# Reading the interface between a minibinder and an HPt domain

A phenylalanine at the end of a run of small residues marks this site on a bacterial HPt domain-containing protein. Other aromatic rings and an acidic stretch lie nearby, and a 77-residue minibinder meets them with its first and third helices.

Target sequence: MNLPDPNAFSLDINDPADAELIEYFLAELPDRIDSIEAAFSNDDYDALSRVAHQLKGAAPGFGFPTIGTEAGKLEQHIRSISDPAEGIDGLRSQVESLISLCSSYIKPV

Starting binder: SEEEERRIAREVKERVREIRREGLHAVQRDPTEELKRFYRSKLLAVLNEALAKGHLSREAYDQFVDVADLILGPADQ

Predicted structure:
């Protein structure tokens, strides 16, 4: 396991507490996906940015650095939007990419 | 010494991980805002002291807070 800050995020999957942390994060992902979809559907950029920010900051600490990176791209894109009416199709692509990535960790069967 | 400071930083990290484990177990059984607030306060007390004393980097502090916010909810809004 290799994290950006080794002192903060040295997860040991053989440690039951670390396995429980990972399982907790995975159990919460469907609700976070729903929040992302709802925020995007309502053009609620504040809510979308909040969920993206939470994932960017926290997902690496749960062992999912790729989710953190993708969420960070989404947050940065939202922050770059000057006009709320513009750019929604580009944002849609990033929202769909983040959802697809998160969904890949949720049991498909 | 520098070796002693590194040892203290490891002890701080272990203390934070212990409180986080206790908090996760508690809120999985009873996800009340009272328990979330209790464990968040307990974690922040350790994290804030460690940051102030230089025993924890700002990056580590922020990552521990981000994980805690996701499990226990954000600090007082």
């Amino acid at each position: 396991m290799n994290l950006p800050d080794p002192n903060a995020f040295s997860l040991d999957i053989n440690d039951p507490a670390d396995a429980e942390l990972i399982e907790y994060f995975l159990a919460e992902l469907p609700d976070r996906i729903d929040s992302i979809e709802a925020a995007f559907s309502n053009d609620d950029y504040d809510a979308l940015s909040r969920v993206a920010h939470q994932l960017k900051g926290a997902a690496p600490g749960f062992g999912f650095p790729t989710i953190g990176t993708e969420a960070g791209k989404l947050e940065q894109h939202i922050r770059s939007i000057s006009d709320p009416a513009e750019g929604i199709d580009g944002l849609r692509s990033q929202v769909e990419s983040l959802i697809s990535l998160c969904s890949s960790y949720i049991k498909p069967v | 010494s520098e070796e002693e400071e590194r040892r203290i930083a490891r002890e701080v990290k272990e203390r934070v991980r212990e409180i986080r484990r206790e908090g996760l177990h508690a809120v999985q059984r009873d996800p009340t805002e009272e328990l979330k607030r209790f464990y968040r306060s307990k974690l922040l007390a350790v994290l804030n002291e460690a940051l102030a004393k230089g025993h924890l980097s700002r990056e580590a502090y922020d990552q521990f807070v981000d994980v805690a916010d996701l499990i226990l909810g954000p600090a007082d809004q």

All structures here are computed, so every effect on binding is a prediction rather than a measurement. Each mutant carries changes to the current lead, the best binder so far, which at first is the starting design.

## The contact faces of helices 1 and 3

On binder helix 3, Phe64 grazes target Phe9, and Val67 rests against target Gly61 and Phe62. Does Phe64Trp+Val67Tyr leave predicted binding unchanged?

Prediction: No, it drops sharply, and no reliable bound arrangement emerges. The larger rings may crowd the interface, though neither change can be blamed alone.

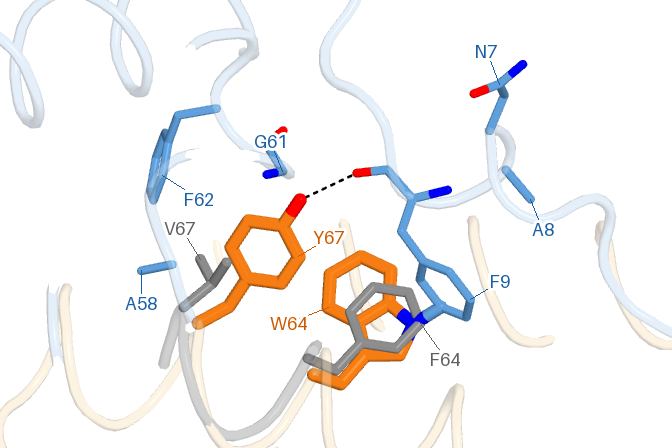
Phe64Trp+Val67Tyr near target Phe9, Gly61 and Phe62, with old side chains gray, new ones orange and target residues blue. These views use one predicted model apiece and draw its polar contacts as dashes; the text counts only contacts that most of the models share.

Leu24, on binder helix 1, lies against target Glu20, Leu21 and Tyr24. Is modelled binding enhanced by Leu24Val?

Prediction: No, it is greatly diminished, and the binder cannot be placed with confidence. Valine is shorter and less suited to helices, so it probably cannot fill leucine's place.

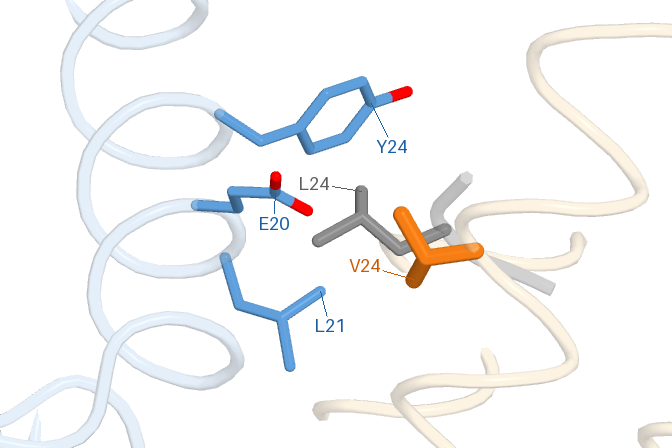
Leu24Val beside target Glu20, Leu21 and Tyr24.

Binder Leu56, in a loop, has no lasting target contact, while Phe64 skims target Phe9. Is Leu56Met+Phe64Val expected to bind less or more avidly than the current lead?

Prediction: About equally avidly, so the lead stays. Both new side chains touch target Phe9, as does binder Val16, but these added contacts bring no clear benefit.

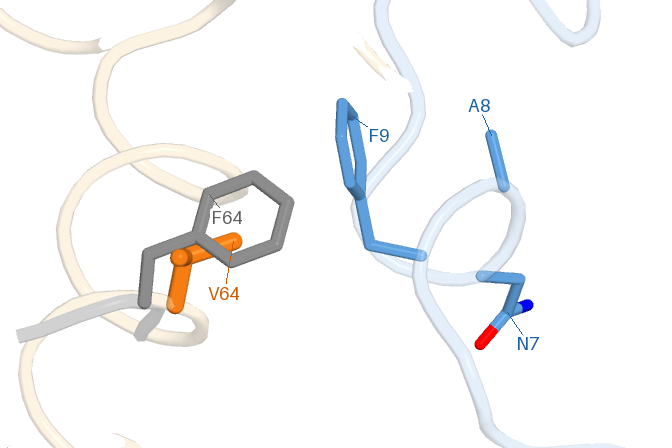
Phe64Val beside target Asn7, Ala8 and Phe9.

Asp66, on binder helix 3, sits against target Gly57 and Ala58. Does Asp66Lys leave computed binding unchanged?

Prediction: No, it falls steeply, with no dependable model of the complex. Aspartate had no salt bridge to the target to lose, and its contacts do not explain the result.

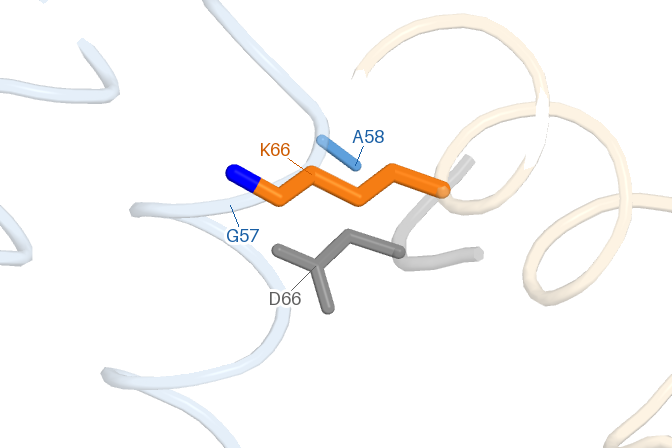
Asp66Lys beside target Gly57 and Ala58.

Arg17, on binder helix 1, forms salt bridges with target Asp15 and Asp18, while Gln63, on helix 3, touches target Phe9. Is predicted binding enhanced by Arg17Val+Gln63Leu?

Prediction: No, it is much diminished, and the binder's position becomes uncertain. Two polar side chains turn hydrophobic together, so their effects cannot be separated here.

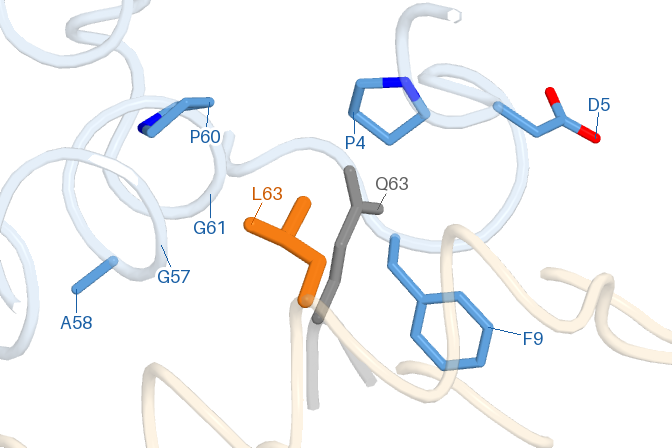
Gln63Leu near target Phe9, Gly57, Pro60 and Gly61.

Ala60, on binder helix 3, makes no consistent contact with the target. Should Ala60Leu be expected to bind less or more avidly than the current lead?

Prediction: Less avidly, and without a trustworthy placement. This position lies near the target loop bearing Phe9, where there may be too little room for leucine.

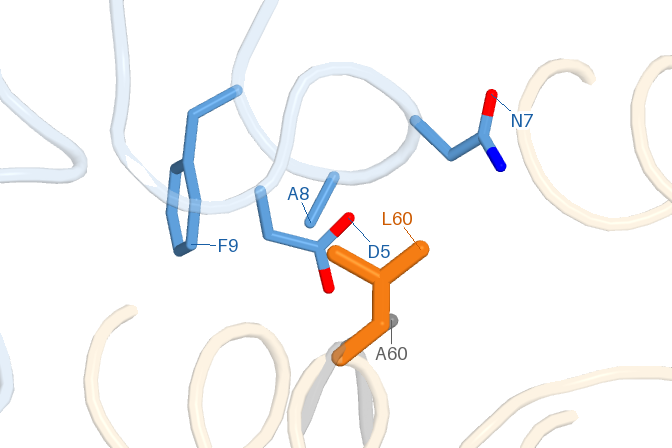
Ala60Leu, laid onto the earlier design's pose, near target Asn7, Ala8 and Phe9.

## The hollow around target Phe62

Leu70, on binder helix 3, nestles among target Phe25, Arg32, Ala58 and Phe62. Does Leu70Phe leave modelled binding unchanged?

Prediction: No, it rises greatly, and this mutant becomes the current lead. Phe70 keeps those partners and also reaches target Tyr24, Glu28 and Gln54. Its broad, flat ring probably fills this aromatic-lined hollow more completely than leucine does.

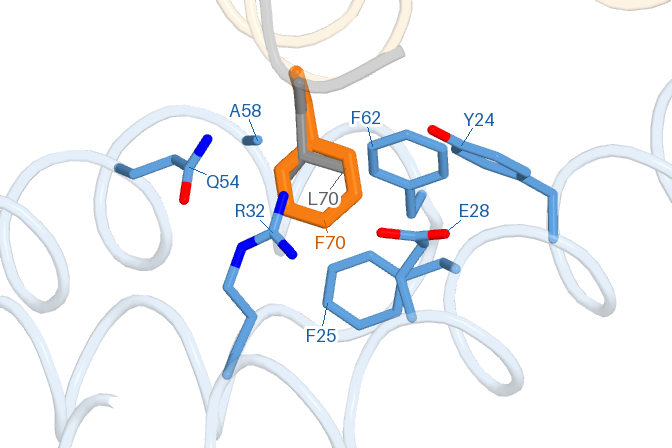
Leu70Phe among target Tyr24, Phe25, Glu28, Arg32, Gln54, Ala58 and Phe62.

One helical turn away, binder Val67 presses on target Gly61 and Phe62. Is computed binding enhanced by Val67Trp?

Prediction: No, it is severely diminished, and no convincing complex results. Glycine lets a helix approach closely, likely leaving space for valine but not for a large ring. That reading also fits the earlier mutant containing Val67Tyr.

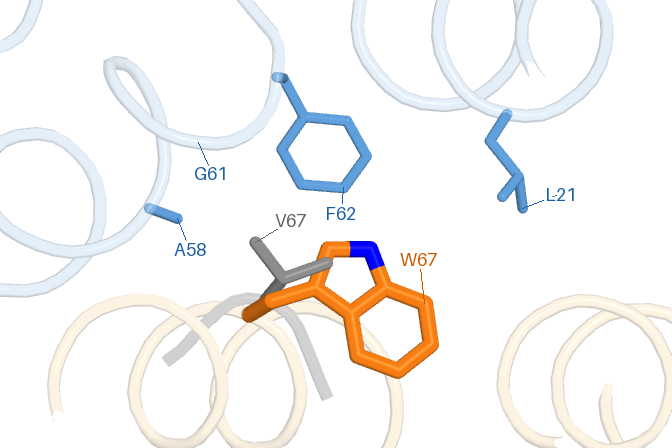
Val67Trp near target Leu21, Ala58, Gly61 and Phe62.

Binder Phe70 touches both the hollow's aromatic rings and the positively charged target Arg32. Is Phe70Asp predicted to bind less or more avidly than the current lead?

Prediction: Less avidly. Asp70 forms a salt bridge with target Arg32, hydrogen-bonds to target Tyr24 and still touches target Ala58 and Phe62, while binder Ile71 gains contact with target Leu21. These gains apparently cannot repay the lost ring packing and the cost of drawing a charge out of water.

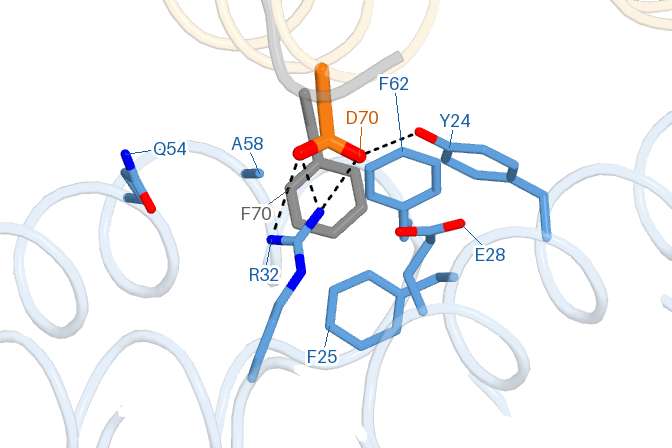
Phe70Asp among target Tyr24, Phe25, Arg32, Ala58 and Phe62.

His25, on binder helix 1, leans on target Glu20 and hydrogen-bonds to it, while Phe70 occupies the hollow. Does His25Arg+Phe70Ser leave predicted binding unchanged?

Prediction: No, it goes far down, and the bound arrangement is in doubt. Losing the ring plausibly contributes, given Phe70Asp, but the share due to His25Arg is unknown.

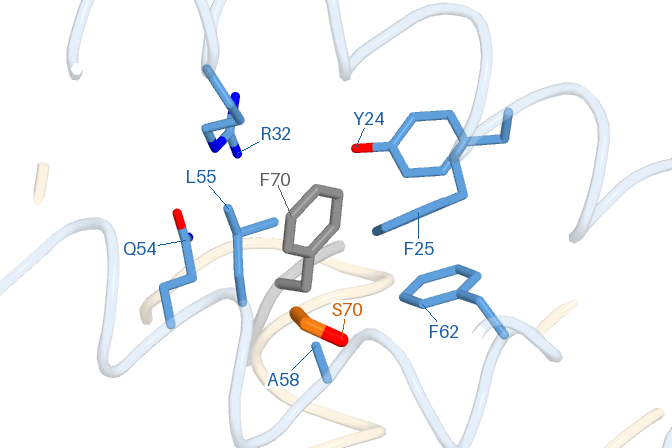
Phe70Ser, laid onto the earlier design's pose, near target Tyr24, Phe25, Arg32 and Phe62.

## Helix 3 beside target Phe9 and Gly57

In the current lead, binder Phe64 rests on target Phe9. Is modelled binding enhanced by Phe64Ile?

Prediction: No, it is essentially unaltered, and Phe64 stays. Isoleucine still meets target Phe9, but the binder shifts, so that its Ser57 reaches target Leu3 and its Arg20 leaves target Leu21. A moderately sized hydrophobic side chain seems sufficient here.

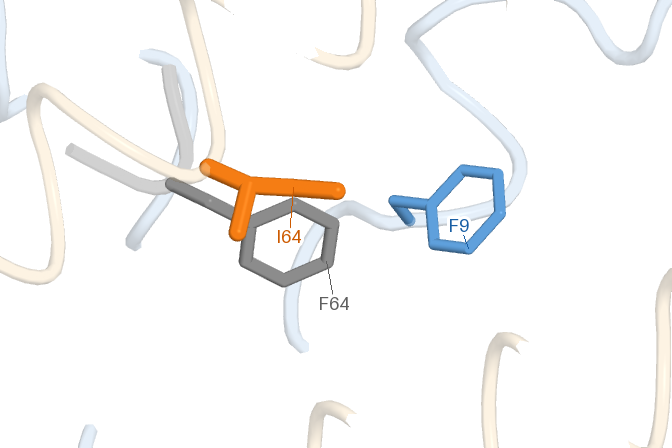
Phe64Ile beside target Phe9.

Binder Asp66 now lies against target Gly57. Is Asp66Arg expected to bind less or more avidly than the current lead?

Prediction: About equally avidly, and the change is not kept. Arg66 touches target Gly57 and hydrogen-bonds to its backbone. The binder moves, with its Gln63 replacing Phe64 against target Phe9. Positive charge alone thus seems a poor explanation for the Asp66Lys result, although that mutant lacked Phe70.

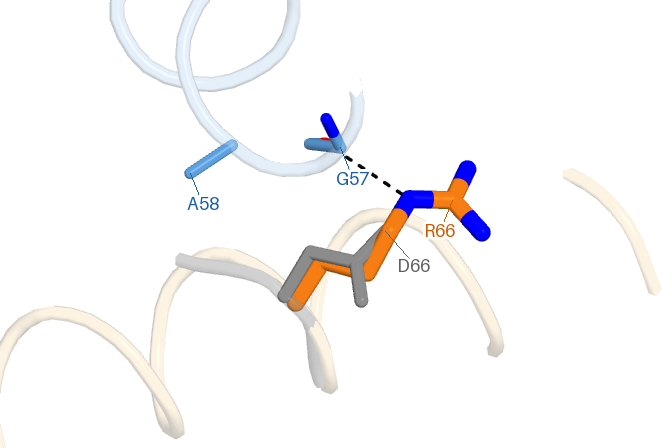
Asp66Arg beside target Gly57 and Ala58.

## Helix 1 along target Ala17 and Leu21

Arg20, on binder helix 1, lies across target Leu21, while Asp66 touches target Gly57. Does Arg20Leu+Asp66Gly leave computed binding unchanged?

Prediction: No, it goes up, and both changes join the current lead. Leu20 keeps the contact with target Leu21, Gly66 only brushes target Gly57 and Ala58, and binder Arg17 adds packing against target Asp18. Leucine may better match its hydrophobic partner, or glycine may ease a tight approach, but neither change is tested alone.

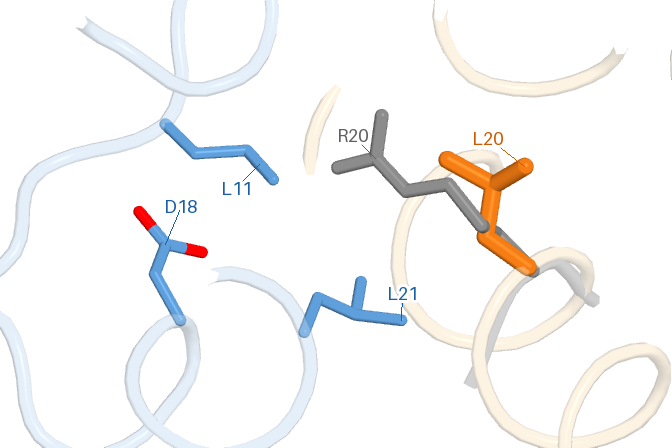
Arg20Leu near target Leu11, Asp18 and Leu21.

Binder Arg17 still pairs with the charges of target Asp15 and Asp18, and lies against the latter. Is predicted binding enhanced by Arg17Val alone?

Prediction: Yes, it is enhanced, giving a new current lead. Val17 gives up the salt bridges and settles on target Ala17, while binder Leu24 loses touch with target Leu21. Exposed salt bridges often add little, so a compact hydrophobic contact may be worth more. This casts suspicion on Gln63Leu in the earlier pair, though the surrounding design has since changed.

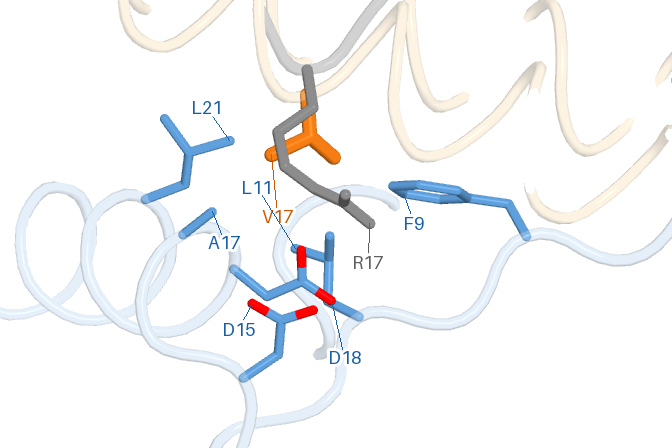
Arg17Val near target Asp15, Ala17, Asp18 and Leu21.

## The rim and the binder loop

Near opposite ends of binder helix 1, Arg6 grazes target Pro6 and Gln28 grazes target Tyr24. Is Arg6Lys+Gln28Asn predicted to bind less or more avidly than the current lead?

Prediction: About equally avidly, so neither change is kept. Neither new side chain holds a target contact, suggesting that those faint touches matter little.

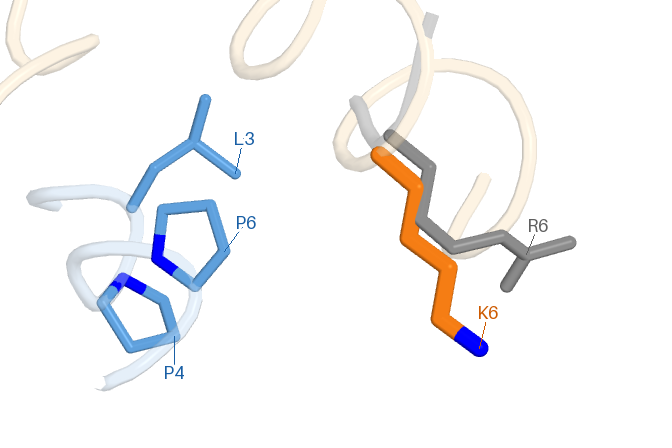
Arg6Lys near target Leu3, Pro4 and Pro6.

Leu56, in the binder loop, has no regular target partner, and Gly66 just reaches target Gly57 and Ala58. Does Leu56Asn+Gly66Val leave modelled binding unchanged?

Prediction: No, it goes down. Asn56 remains without a partner, Val66 presses on target Gly57 and Ala58, and binder Gln63 gains contact with target Phe9 and a hydrogen bond to the target Gly57 backbone. Added contacts do not explain a loss. Branched valine may fit awkwardly, or asparagine may unsettle the loop.

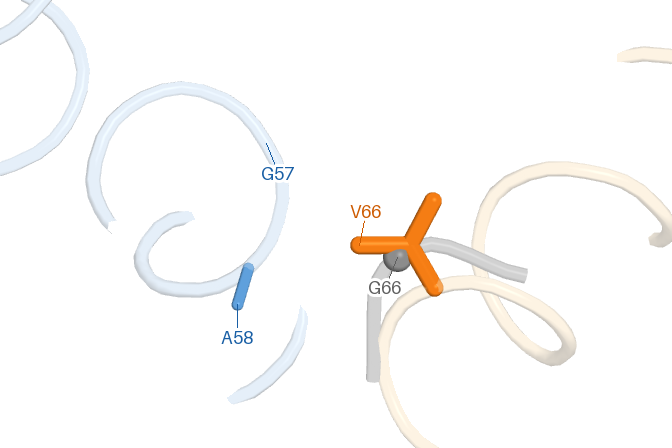
Gly66Val beside target Gly57 and Ala58.

Binder Leu56 still lacks a stable target contact in the current lead. Is computed binding enhanced by Leu56Ile?

Prediction: No, it is essentially unaltered, and the lead stays. Isoleucine also finds no lasting partner and probably preserves the loop's hydrophobic character.

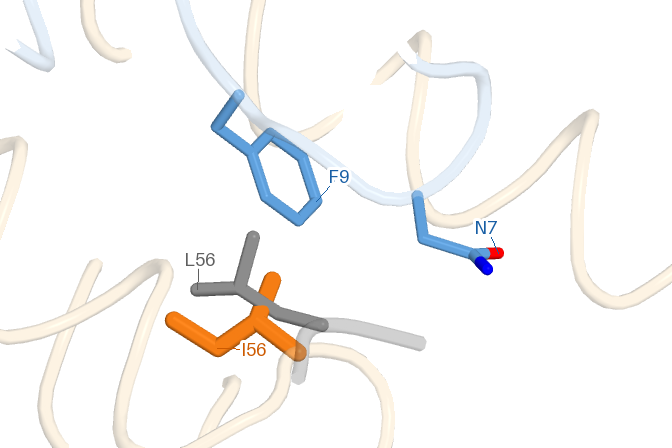
Leu56Ile near target Asn7 and Phe9.

## The whole interface

The best design overall carries Arg17Val+Arg20Leu+Asp66Gly+Leu70Phe. It is predicted to bind far better than the start, and its interface is modelled with confidence.

Final binder: SEEEERRIAREVKERVVEILREGLHAVQRDPTEELKRFYRSKLLAVLNEALAKGHLSREAYDQFVGVADFILGPADQ

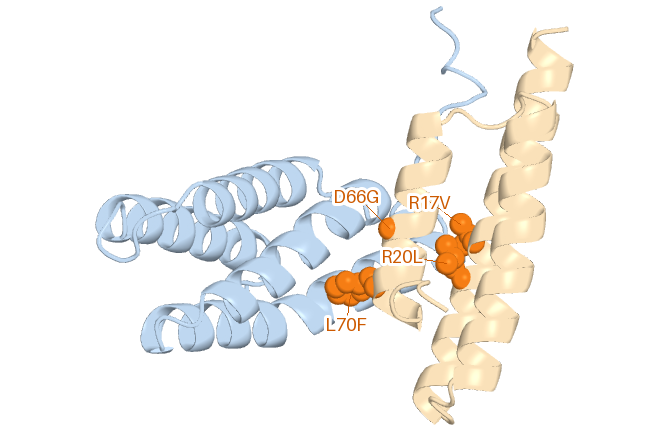
The final complex, with the target pale blue, the binder pale orange and side chains that differ from the start as orange spheres.

On binder helix 3, the predictions most strongly favor phenylalanine at position 70, in the hollow lined by target Tyr24, Phe25 and Phe62. Binder Ile71 sits alongside it, and compact Val67 covers target Gly61 and Phe62. Facing target Phe9, they favor a small residue at binder position 60 and accept phenylalanine or a smaller hydrophobic residue at 64. Binder Gln63 rests on target Pro60 and Gly61.

On helix 1, they favor hydrophobic side chains: binder Val17 against target Ala17, Leu20 against target Leu21, and Leu24 against target Tyr24. The benefit of Leu20 is seen only together with Gly66. Polar contacts border this strip, with binder Lys13 pairing with target Asp18, and binder Arg21 and His25 engaging target Glu20.

The predictions disfavor large rings at binder position 67, added bulk at 60, shortening Leu24 to valine, and replacing Phe70 with a small polar residue. Lysine at 66 also fares poorly, and valine there is suspect. They reward side chains that fit the available space more consistently than they reward extra contacts or salt bridges.